# Nanobody variants against 4-oxalocrotonate tautomerase

The target was 4-oxalocrotonate tautomerase from Enterobacterales.

Target sequence: MPGVTLTLSGSKNERLTKECVLLATQITCDILKKNSFETMVIVKYIDREDWFIDGKNLVEWGKNSFRLEVTVVDETCSKDQKAAYQKAIYTAMDQVIENLHPQSNVHVIDCKAASYGYTGITQEYRYQHKDEFY

Starting nanobody, numbered sequentially: EVQLVESGGGVVQPGGSLRLSCAASGFAVSASILYWYRQAAGIERELIAGILSDGSKAYVDSVKGRFTISRDNSENTMYLQMNSLRAEDTGLYYCAALVIDRRINRYTFYWGQGTLVTVSS

Computed backbone of the complex, before any changes:
């Protein structure tokens, strides 16, 4: 179950939110080979005045930015998949966010199956007991 | 050279149907993420549907149940079947693709020119 936190600079924009959620979900599923039904995306907005790069805020830069963090079960995504994910997410976000700061970033976070779960059940337990959950 | 060419737009009455086509060249639709966007006059372009390389599909709520995205790998073409059309579906419809350019190992987002759909009584 991938968990995505997408932080966008500026004021909340419903069209941008819906577009980014669709793009992030689809790229996560296509490149990291995850199920869209199990993909959670949380979107946050942070004022450009509060977002600093090199000690300057985004208003001073005249730029916008994003940060995407995705948590995946460890050993389920290869280095090649992660590299492709970096490129695809940045390309898609650059297409929909104007004046994107090049330090906008993506973090793919491997999490041990015993430390990660949903519905009160770890991914480790689900792996060991696959037949119990369907 | 990567190109996307939409066709199939036209004038239709409310409740009617249209099928849009997006012919791709310069890349394989089977290896890419493909999208449909639409743009009504005076409004920003909006993403409405997507299809993954494995054939999985996603839609925004306003079109879910009425529109179906699909593709034909042998024709290298993506489709949008639009049923139960409403006046608010009027707009310019674009296909788009997130494509890996293997020469430079980089993804690029490509756009078609659009095809006009008018829903009027």

All structures and binding outcomes here were predicted, and none was measured.

## S53T + I100E

Binder Ser53 in CDR2 hydrogen-bonded to target Asp30 through backbone and side chain, while Ile100 in CDR3 had no steady contact. Checked in silico, the pair looked like a large upgrade and became the reference, the design to beat.

Thr53 kept those bonds and also packed against Asp30. Glu100 made no steady contact, and binder Asn105 lost its backbone bond to target Lys87. Threonine's added methyl may explain the gain, though neither replacement was tested alone.

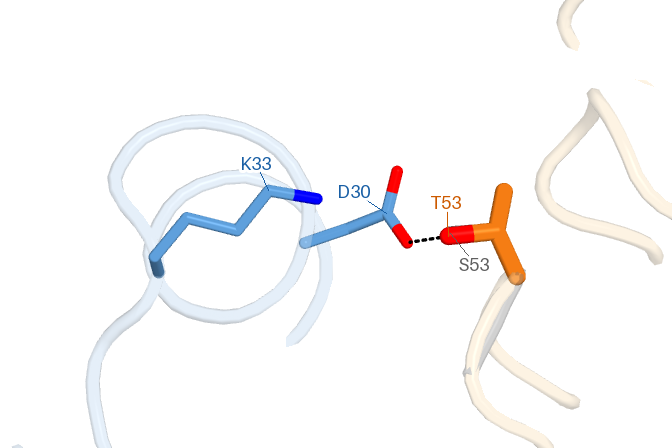
S53T beside target Asp30 and Lys33, with the old side chain gray, the new one orange and target residues blue. Here and below, any dashes link polar atoms that lie close in one sampled model; some don't hold up in repeat predictions, and the text doesn't count them.

## G50S + Y107K

The backbone of binder Gly50 in CDR2 hydrogen-bonded to target Gln26. Tyr107 in CDR3 lay against target Ile31, Ala84, Lys87, Ala88 and Thr91, its backbone bonded to Thr91. With both replacements in place, the binder was predicted to fall far short of the reference.

No reliable pose emerged. Lysine probably substituted poorly for a ring on this largely nonpolar patch, although serine may have contributed.

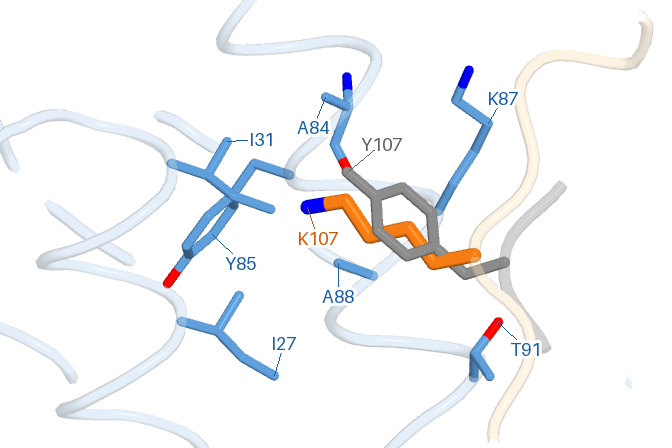
Y107K laid onto the earlier pose, near target Ile31, Ala84, Lys87, Ala88 and Thr91.

## N105Y + Y107Q

In the binder's CDR3, Asn105 hydrogen-bonded to target Lys87, and Tyr107 covered the adjoining helical surface. Edited this way, the binder was expected to bind far less strongly, and the reference stood.

The variant could not be placed with confidence. Losing either the asparagine's bond or the ring at 107 could have been responsible.

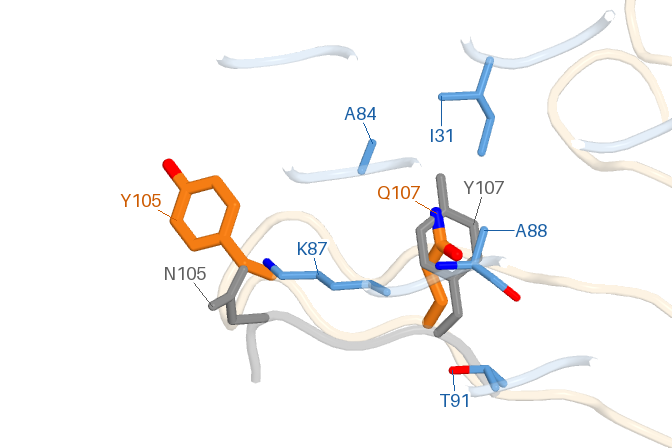
N105Y and Y107Q near target Ile31, Lys87, Ala88 and Thr91.

## R106N

Binder Arg106 in CDR3 only grazed target Lys87. The replacement helped predicted binding, and this variant became the reference.

Asn106 brushed target Lys87 and Thr91. Elsewhere, binder Glu44 met target Arg15, binder Arg45 bonded to the backbone of target Gln95, and binder Asn105 regained its backbone bond to Lys87. Removing a positive charge beside that lysine may have let the loop settle.

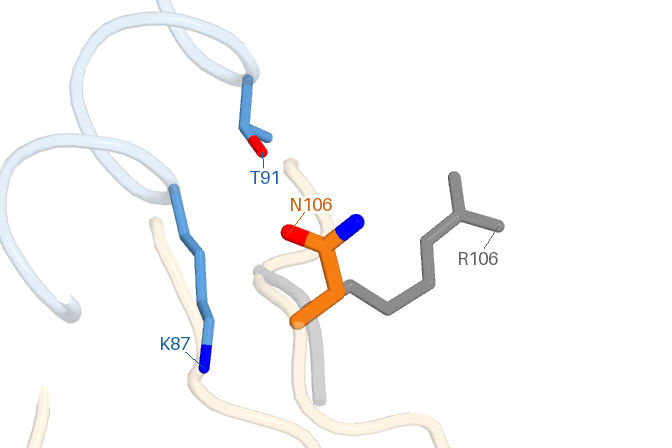
R106N beside target Lys87 and Thr91.

## Y107D + F109R

Binder Tyr107 rested on target Ala84, Lys87, Ala88 and Thr91, and its CDR3 neighbor Phe109 on target Gln95. Relative to the reference, computed affinity was sharply lowered, and the pair was dropped.

No dependable complex was obtained. Exchanging both rings for charged groups probably stripped away much of the loop's packing.

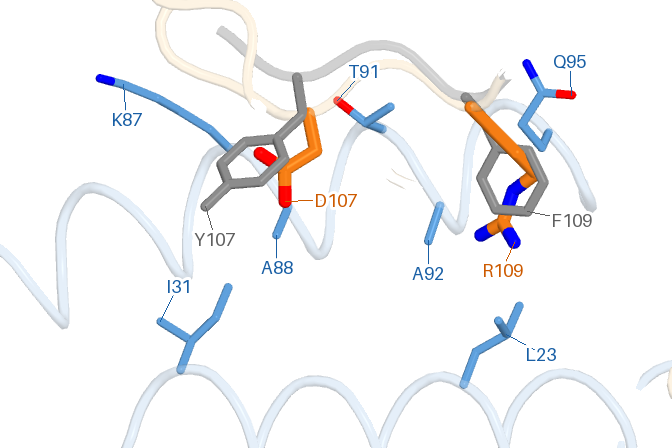
Y107D and F109R laid onto the earlier pose, near target Lys87, Ala88, Thr91 and Gln95.

## L52H

Binder Leu52 in CDR2 packed against target Gln26 and Asp30. After the replacement, the modelled binder likely bound far more loosely, so leucine stayed.

The pose became uncertain. A flat, more polar imidazole may have been unable to reproduce leucine's fit against the helix.

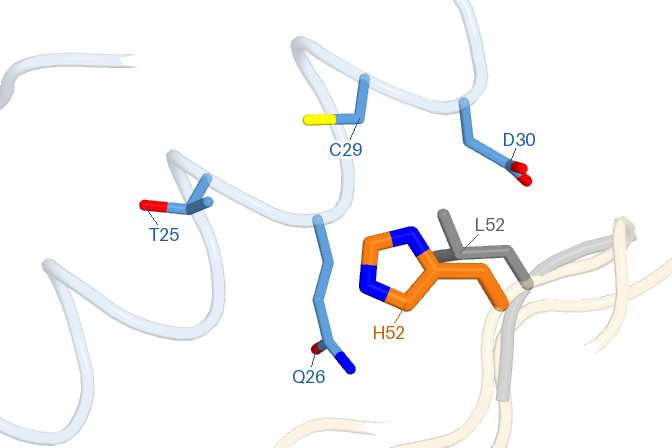
L52H near target Thr25, Gln26, Cys29 and Asp30.

## I33V + Y107K

Binder Ile33 in CDR1 touched target Ile27 and Asp30, while binder Tyr107 occupied the patch around target Ala88. Checked in silico, the pair looked like a downgrade and was not kept.

The binder adopted a different pose, with Val33 against target Gln95 and Val96, and Lys107 touching target Glu98 and bonding to it through the backbone. The shift suggested that the original arrangement had lost support, through either replacement or both.

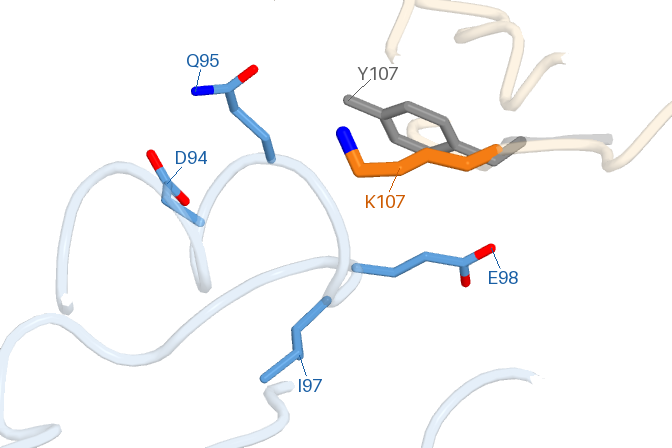
Y107K with the old binder laid onto the new pose, near target Asp94, Gln95, Ile97 and Glu98.

## N105D

Binder Asn105 held target Lys87 through backbone and side-chain hydrogen bonds. With aspartate in place, the binder appeared to match the reference in the prediction, and asparagine was retained.

Asp105 kept the backbone bond and formed a salt bridge with Lys87. The cost of shedding water from the charges may have offset their attraction.

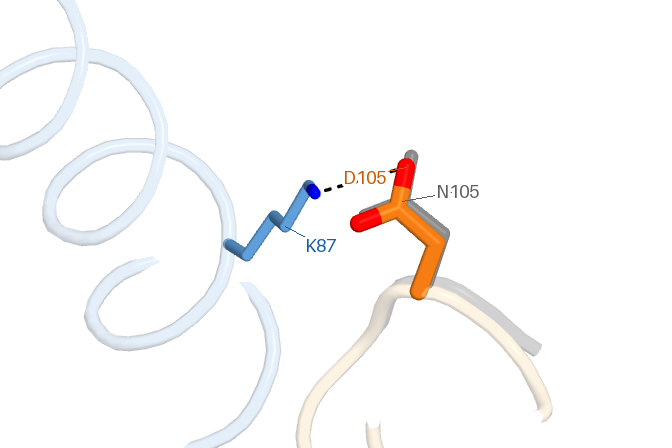
N105D beside target Lys87.

## Y107K + T108I

Binder Tyr107 lay along the target helix from Ala84 to Thr91, whereas Thr108 in CDR3 scarcely reached target Thr91. So edited, the binder was predicted to bind much less strongly, leaving the reference unchanged.

There was no trustworthy pose. Lysine at 107 had now accompanied losses with three different partners, which pointed to the missing tyrosine without isolating it.

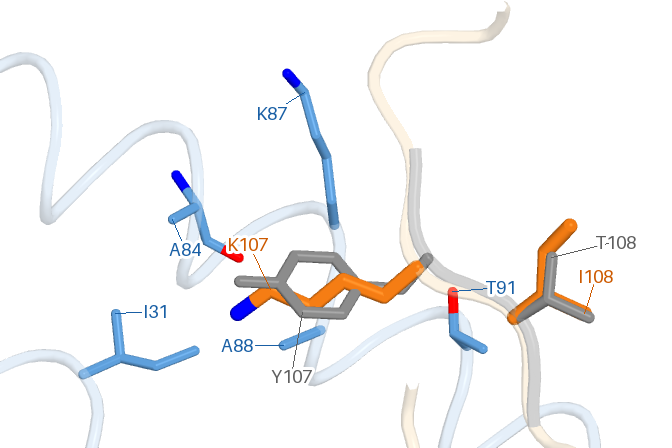
Y107K and T108I laid onto the earlier pose, near target Ala84, Lys87, Ala88 and Thr91.

## Y59W + Y107S

Binder Tyr59 in CDR2 had no lasting target contact, while binder Tyr107 covered target Ala88 and its neighbors. The change badly hurt predicted binding and was discarded.

The binder found no convincing placement. Serine's inability to span the tyrosine's patch seemed the likelier cause, since position 59 had contributed no visible packing.

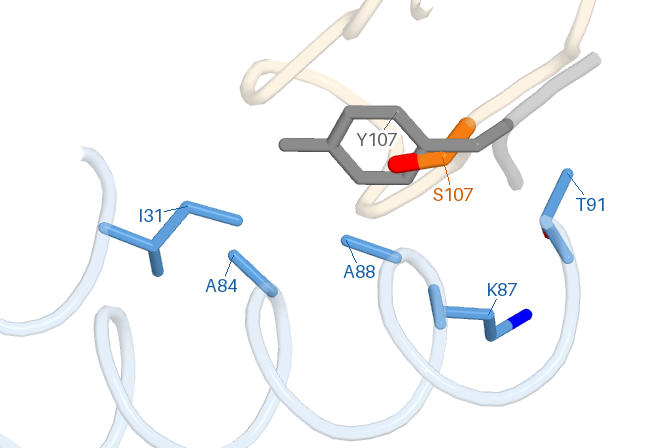
Y107S near target Ile31, Ala84, Lys87, Ala88 and Thr91.

## N105D + F109W

Binder Asn105 bonded to target Lys87, and binder Phe109 leaned on target Gln95. Computed affinity was neither clearly raised nor lowered, so the reference stayed.

Asp105 again formed its salt bridge. Trp109 reached target Leu23, Thr91, Ala92 and Gln95 and hydrogen-bonded to the Thr91 backbone. Binder Tyr35 gained packing and a hydrogen bond with target Gln26, while binder Arg45 lost its bond to Gln95. The larger ring seemed tolerated, but the added contacts did not translate into a gain.

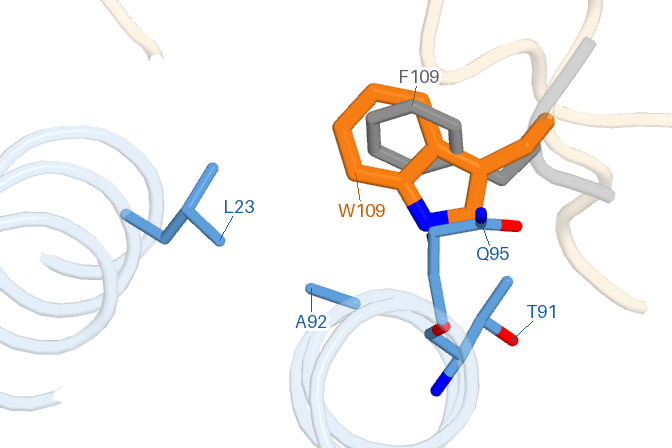
F109W among target Leu23, Thr91, Ala92 and Gln95.

## A58L + Y107E

Binder Ala58 in CDR2 lightly touched target Gln26, and binder Tyr107 sat on the patch that included target Lys87. After these replacements, the binder was expected to bind much more loosely, and neither was kept.

No pose was credible. Any attraction between glutamate and Lys87 apparently could not make up for the lost ring, the added bulk at 58, or both.

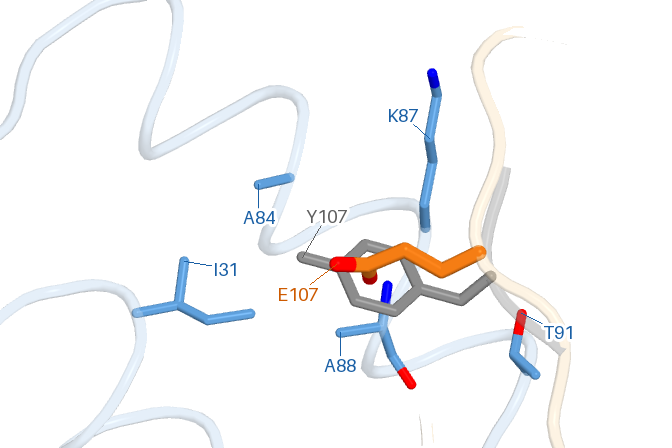
Y107E near target Ile31, Ala84, Lys87, Ala88 and Thr91.

## F109T

Binder Phe109 rested against target Gln95. Checked in silico, threonine looked like a large downgrade, and phenylalanine remained.

The complex could not be modelled confidently. Together with the tolerance of tryptophan, this single replacement suggested that position 109 needed a large, probably aromatic side chain.

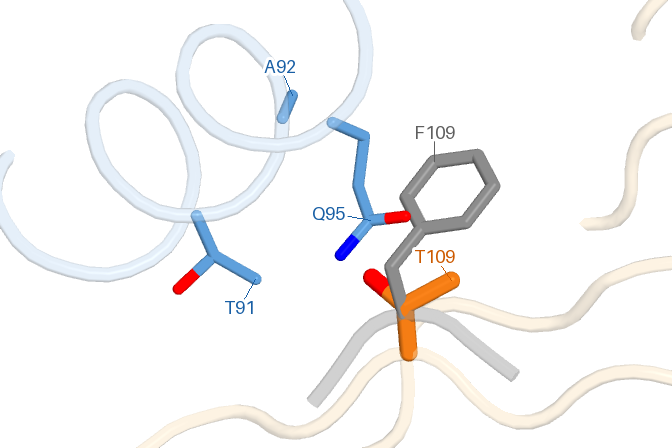
F109T near target Thr91, Ala92 and Gln95.

## G50Q + N106Y

Binder Gly50 made only glancing contact with target Gln26, as did binder Asn106 with target Lys87 and Thr91. With both replaced, the modelled binder underperformed the reference by a wide margin and was set aside.

Its position was unresolved. Glutamine may have crowded the helix where glycine left room, though an effect of Tyr106 could not be excluded.

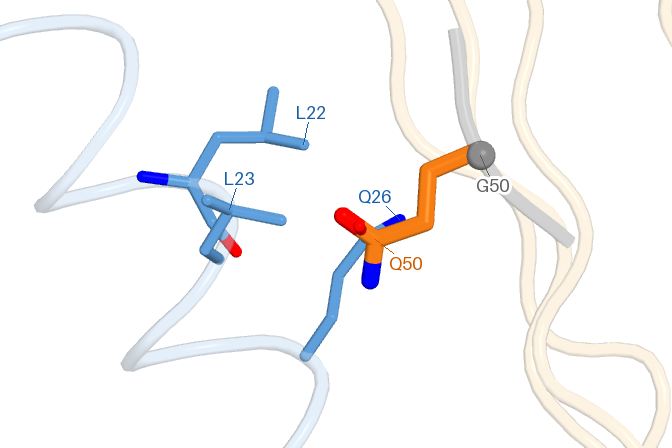
G50Q laid onto the earlier pose, near target Leu22, Leu23 and Gln26.

## Y35F + T108V

Binder Tyr35 in CDR1 packed against target Leu23, and binder Thr108 skimmed target Thr91. With this pair, the binder was predicted to bind more strongly, and it became the reference.

Phe35 contacted target Leu23 and Gln26, Val108 still only skimmed Thr91, and binder Leu52 gained contact with target Cys29. Each replacement removed a hydroxyl. A less polar ring may have sat better beside Leu23, but the two effects were not separated.

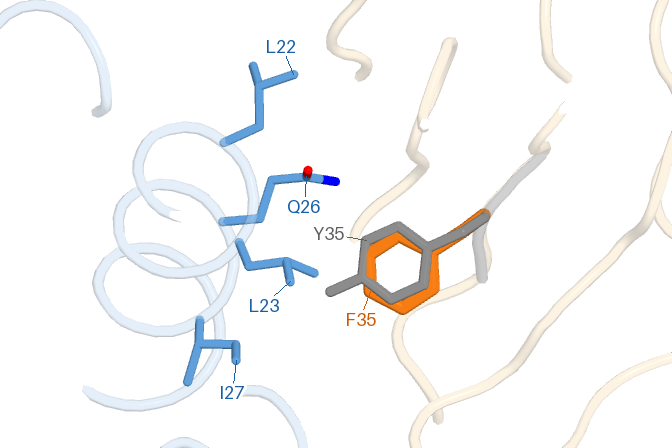
Y35F near target Leu22, Leu23, Gln26 and Ile27.

## L98Q

Binder Leu98 in CDR3 nestled against target Ile27, Ala88 and Thr91. The change severely hurt predicted binding and was not carried forward.

Gln98 touched Ala88 and bonded to its backbone but no longer packed on Ile27 or Thr91. Binder Ala58 gained contact with target Gln26, while binder Glu44 lost its salt bridge to target Arg15. The new hydrogen bond seemed a poor exchange for nonpolar packing across the helices.

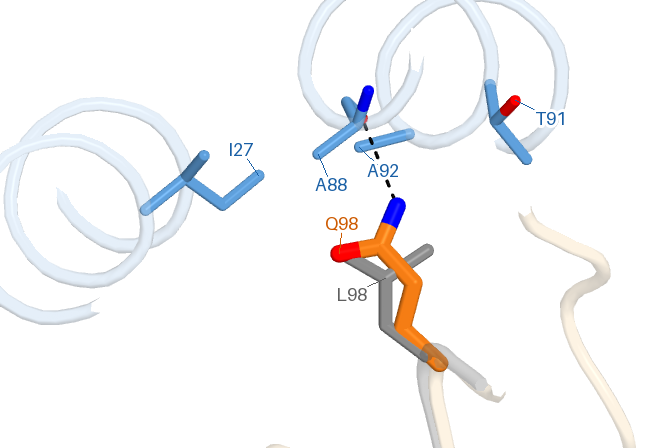
L98Q among target Ile27, Ala88, Thr91 and Ala92.

## F35Q + G50S

Binder Phe35 lay on target Leu23 and Gln26, and binder Gly50 just reached Gln26. Relative to the reference, computed affinity was greatly lowered, and the pair was rejected.

Both new side chains hydrogen-bonded to Gln26, but the ring's packing disappeared. Binder Tyr37 lost its bond to target Glu19, and binder Leu52 its contact with target Cys29. Polar bonds again appeared unable to replace hydrophobic fit.

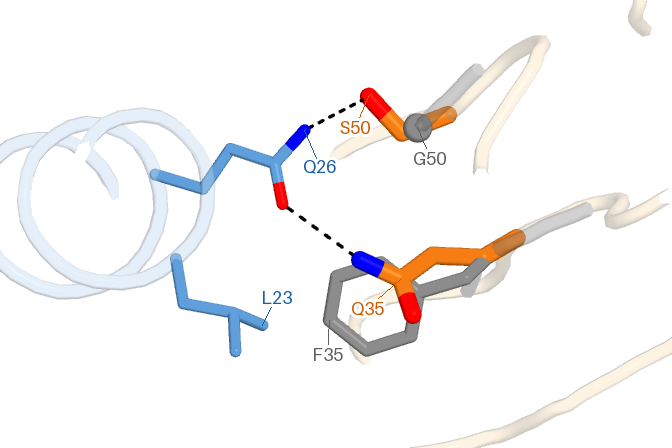
F35Q and G50S beside target Leu23 and Gln26.

## G50S + T53I

Binder Gly50 grazed target Gln26, while binder Thr53 packed against and hydrogen-bonded to target Asp30. After both replacements, the prediction was for far looser binding, and the reference held.

No reliable pose was found. Isoleucine lacked the hydroxyl that had bonded to Asp30, but serine at 50 had also appeared in earlier losses, so the cause remained ambiguous.

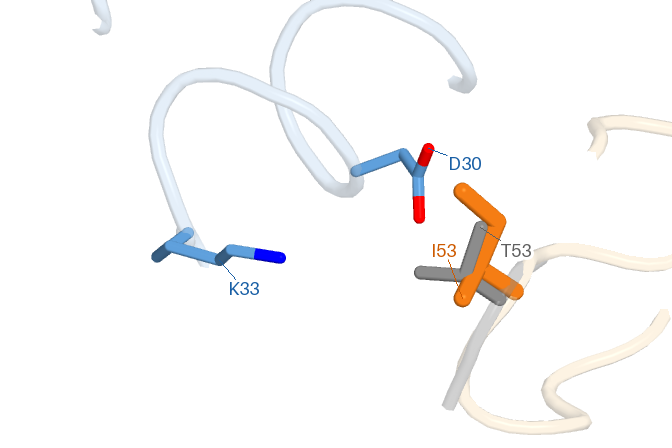
T53I beside target Asp30 and Lys33.

## The final design and what the predictions favored

The best design carried Y35F + S53T + I100E + R106N + T108V. It had a confidently modelled interface and was predicted to bind far better than the start.

Final sequence: EVQLVESGGGVVQPGGSLRLSCAASGFAVSASILFWYRQAAGIERELIAGILTDGSKAYVDSVKGRFTISRDNSENTMYLQMNSLRAEDTGLYYCAALVEDRRINNYVFYWGQGTLVTVSS

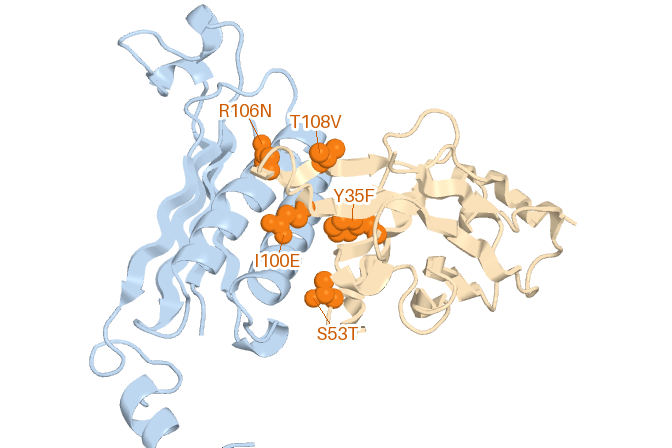
The final complex, with the target pale blue, the binder pale orange and side chains that differ from the start as orange spheres.

The predictions favored hydrophobic coverage of the target's helices. Single replacements gave the clearest support to binder Leu52 against target Gln26, Cys29 and Asp30, binder Leu98 across target Ile27, Ala88 and Thr91, and a large ring at binder 109 beside target Gln95. Binder Tyr107 over target Ala84, Lys87, Ala88 and Thr91 also seemed central: every variant lacking it fared worse, although each carried a second replacement. Binder Ile33, Phe35 and Leu47 extended the packing along the target helix from Glu19 to Asp30.

Around this core, the favored design paired binder Thr53 with target Asp30, and binder Asn105 with target Lys87, where aspartate served about equally. Neutral asparagine was preferred to arginine at binder 106. Framework Tyr37, Glu44 and Trp111 made polar contacts with target Glu19, Arg15 and Gln95, respectively, but were never varied.

The predictions argued against putting small, polar or charged side chains in place of the core leucines and rings, even where a hydrogen bond was gained. On the evidence of paired replacements only, they also favored leaving binder Gly50 without a side chain.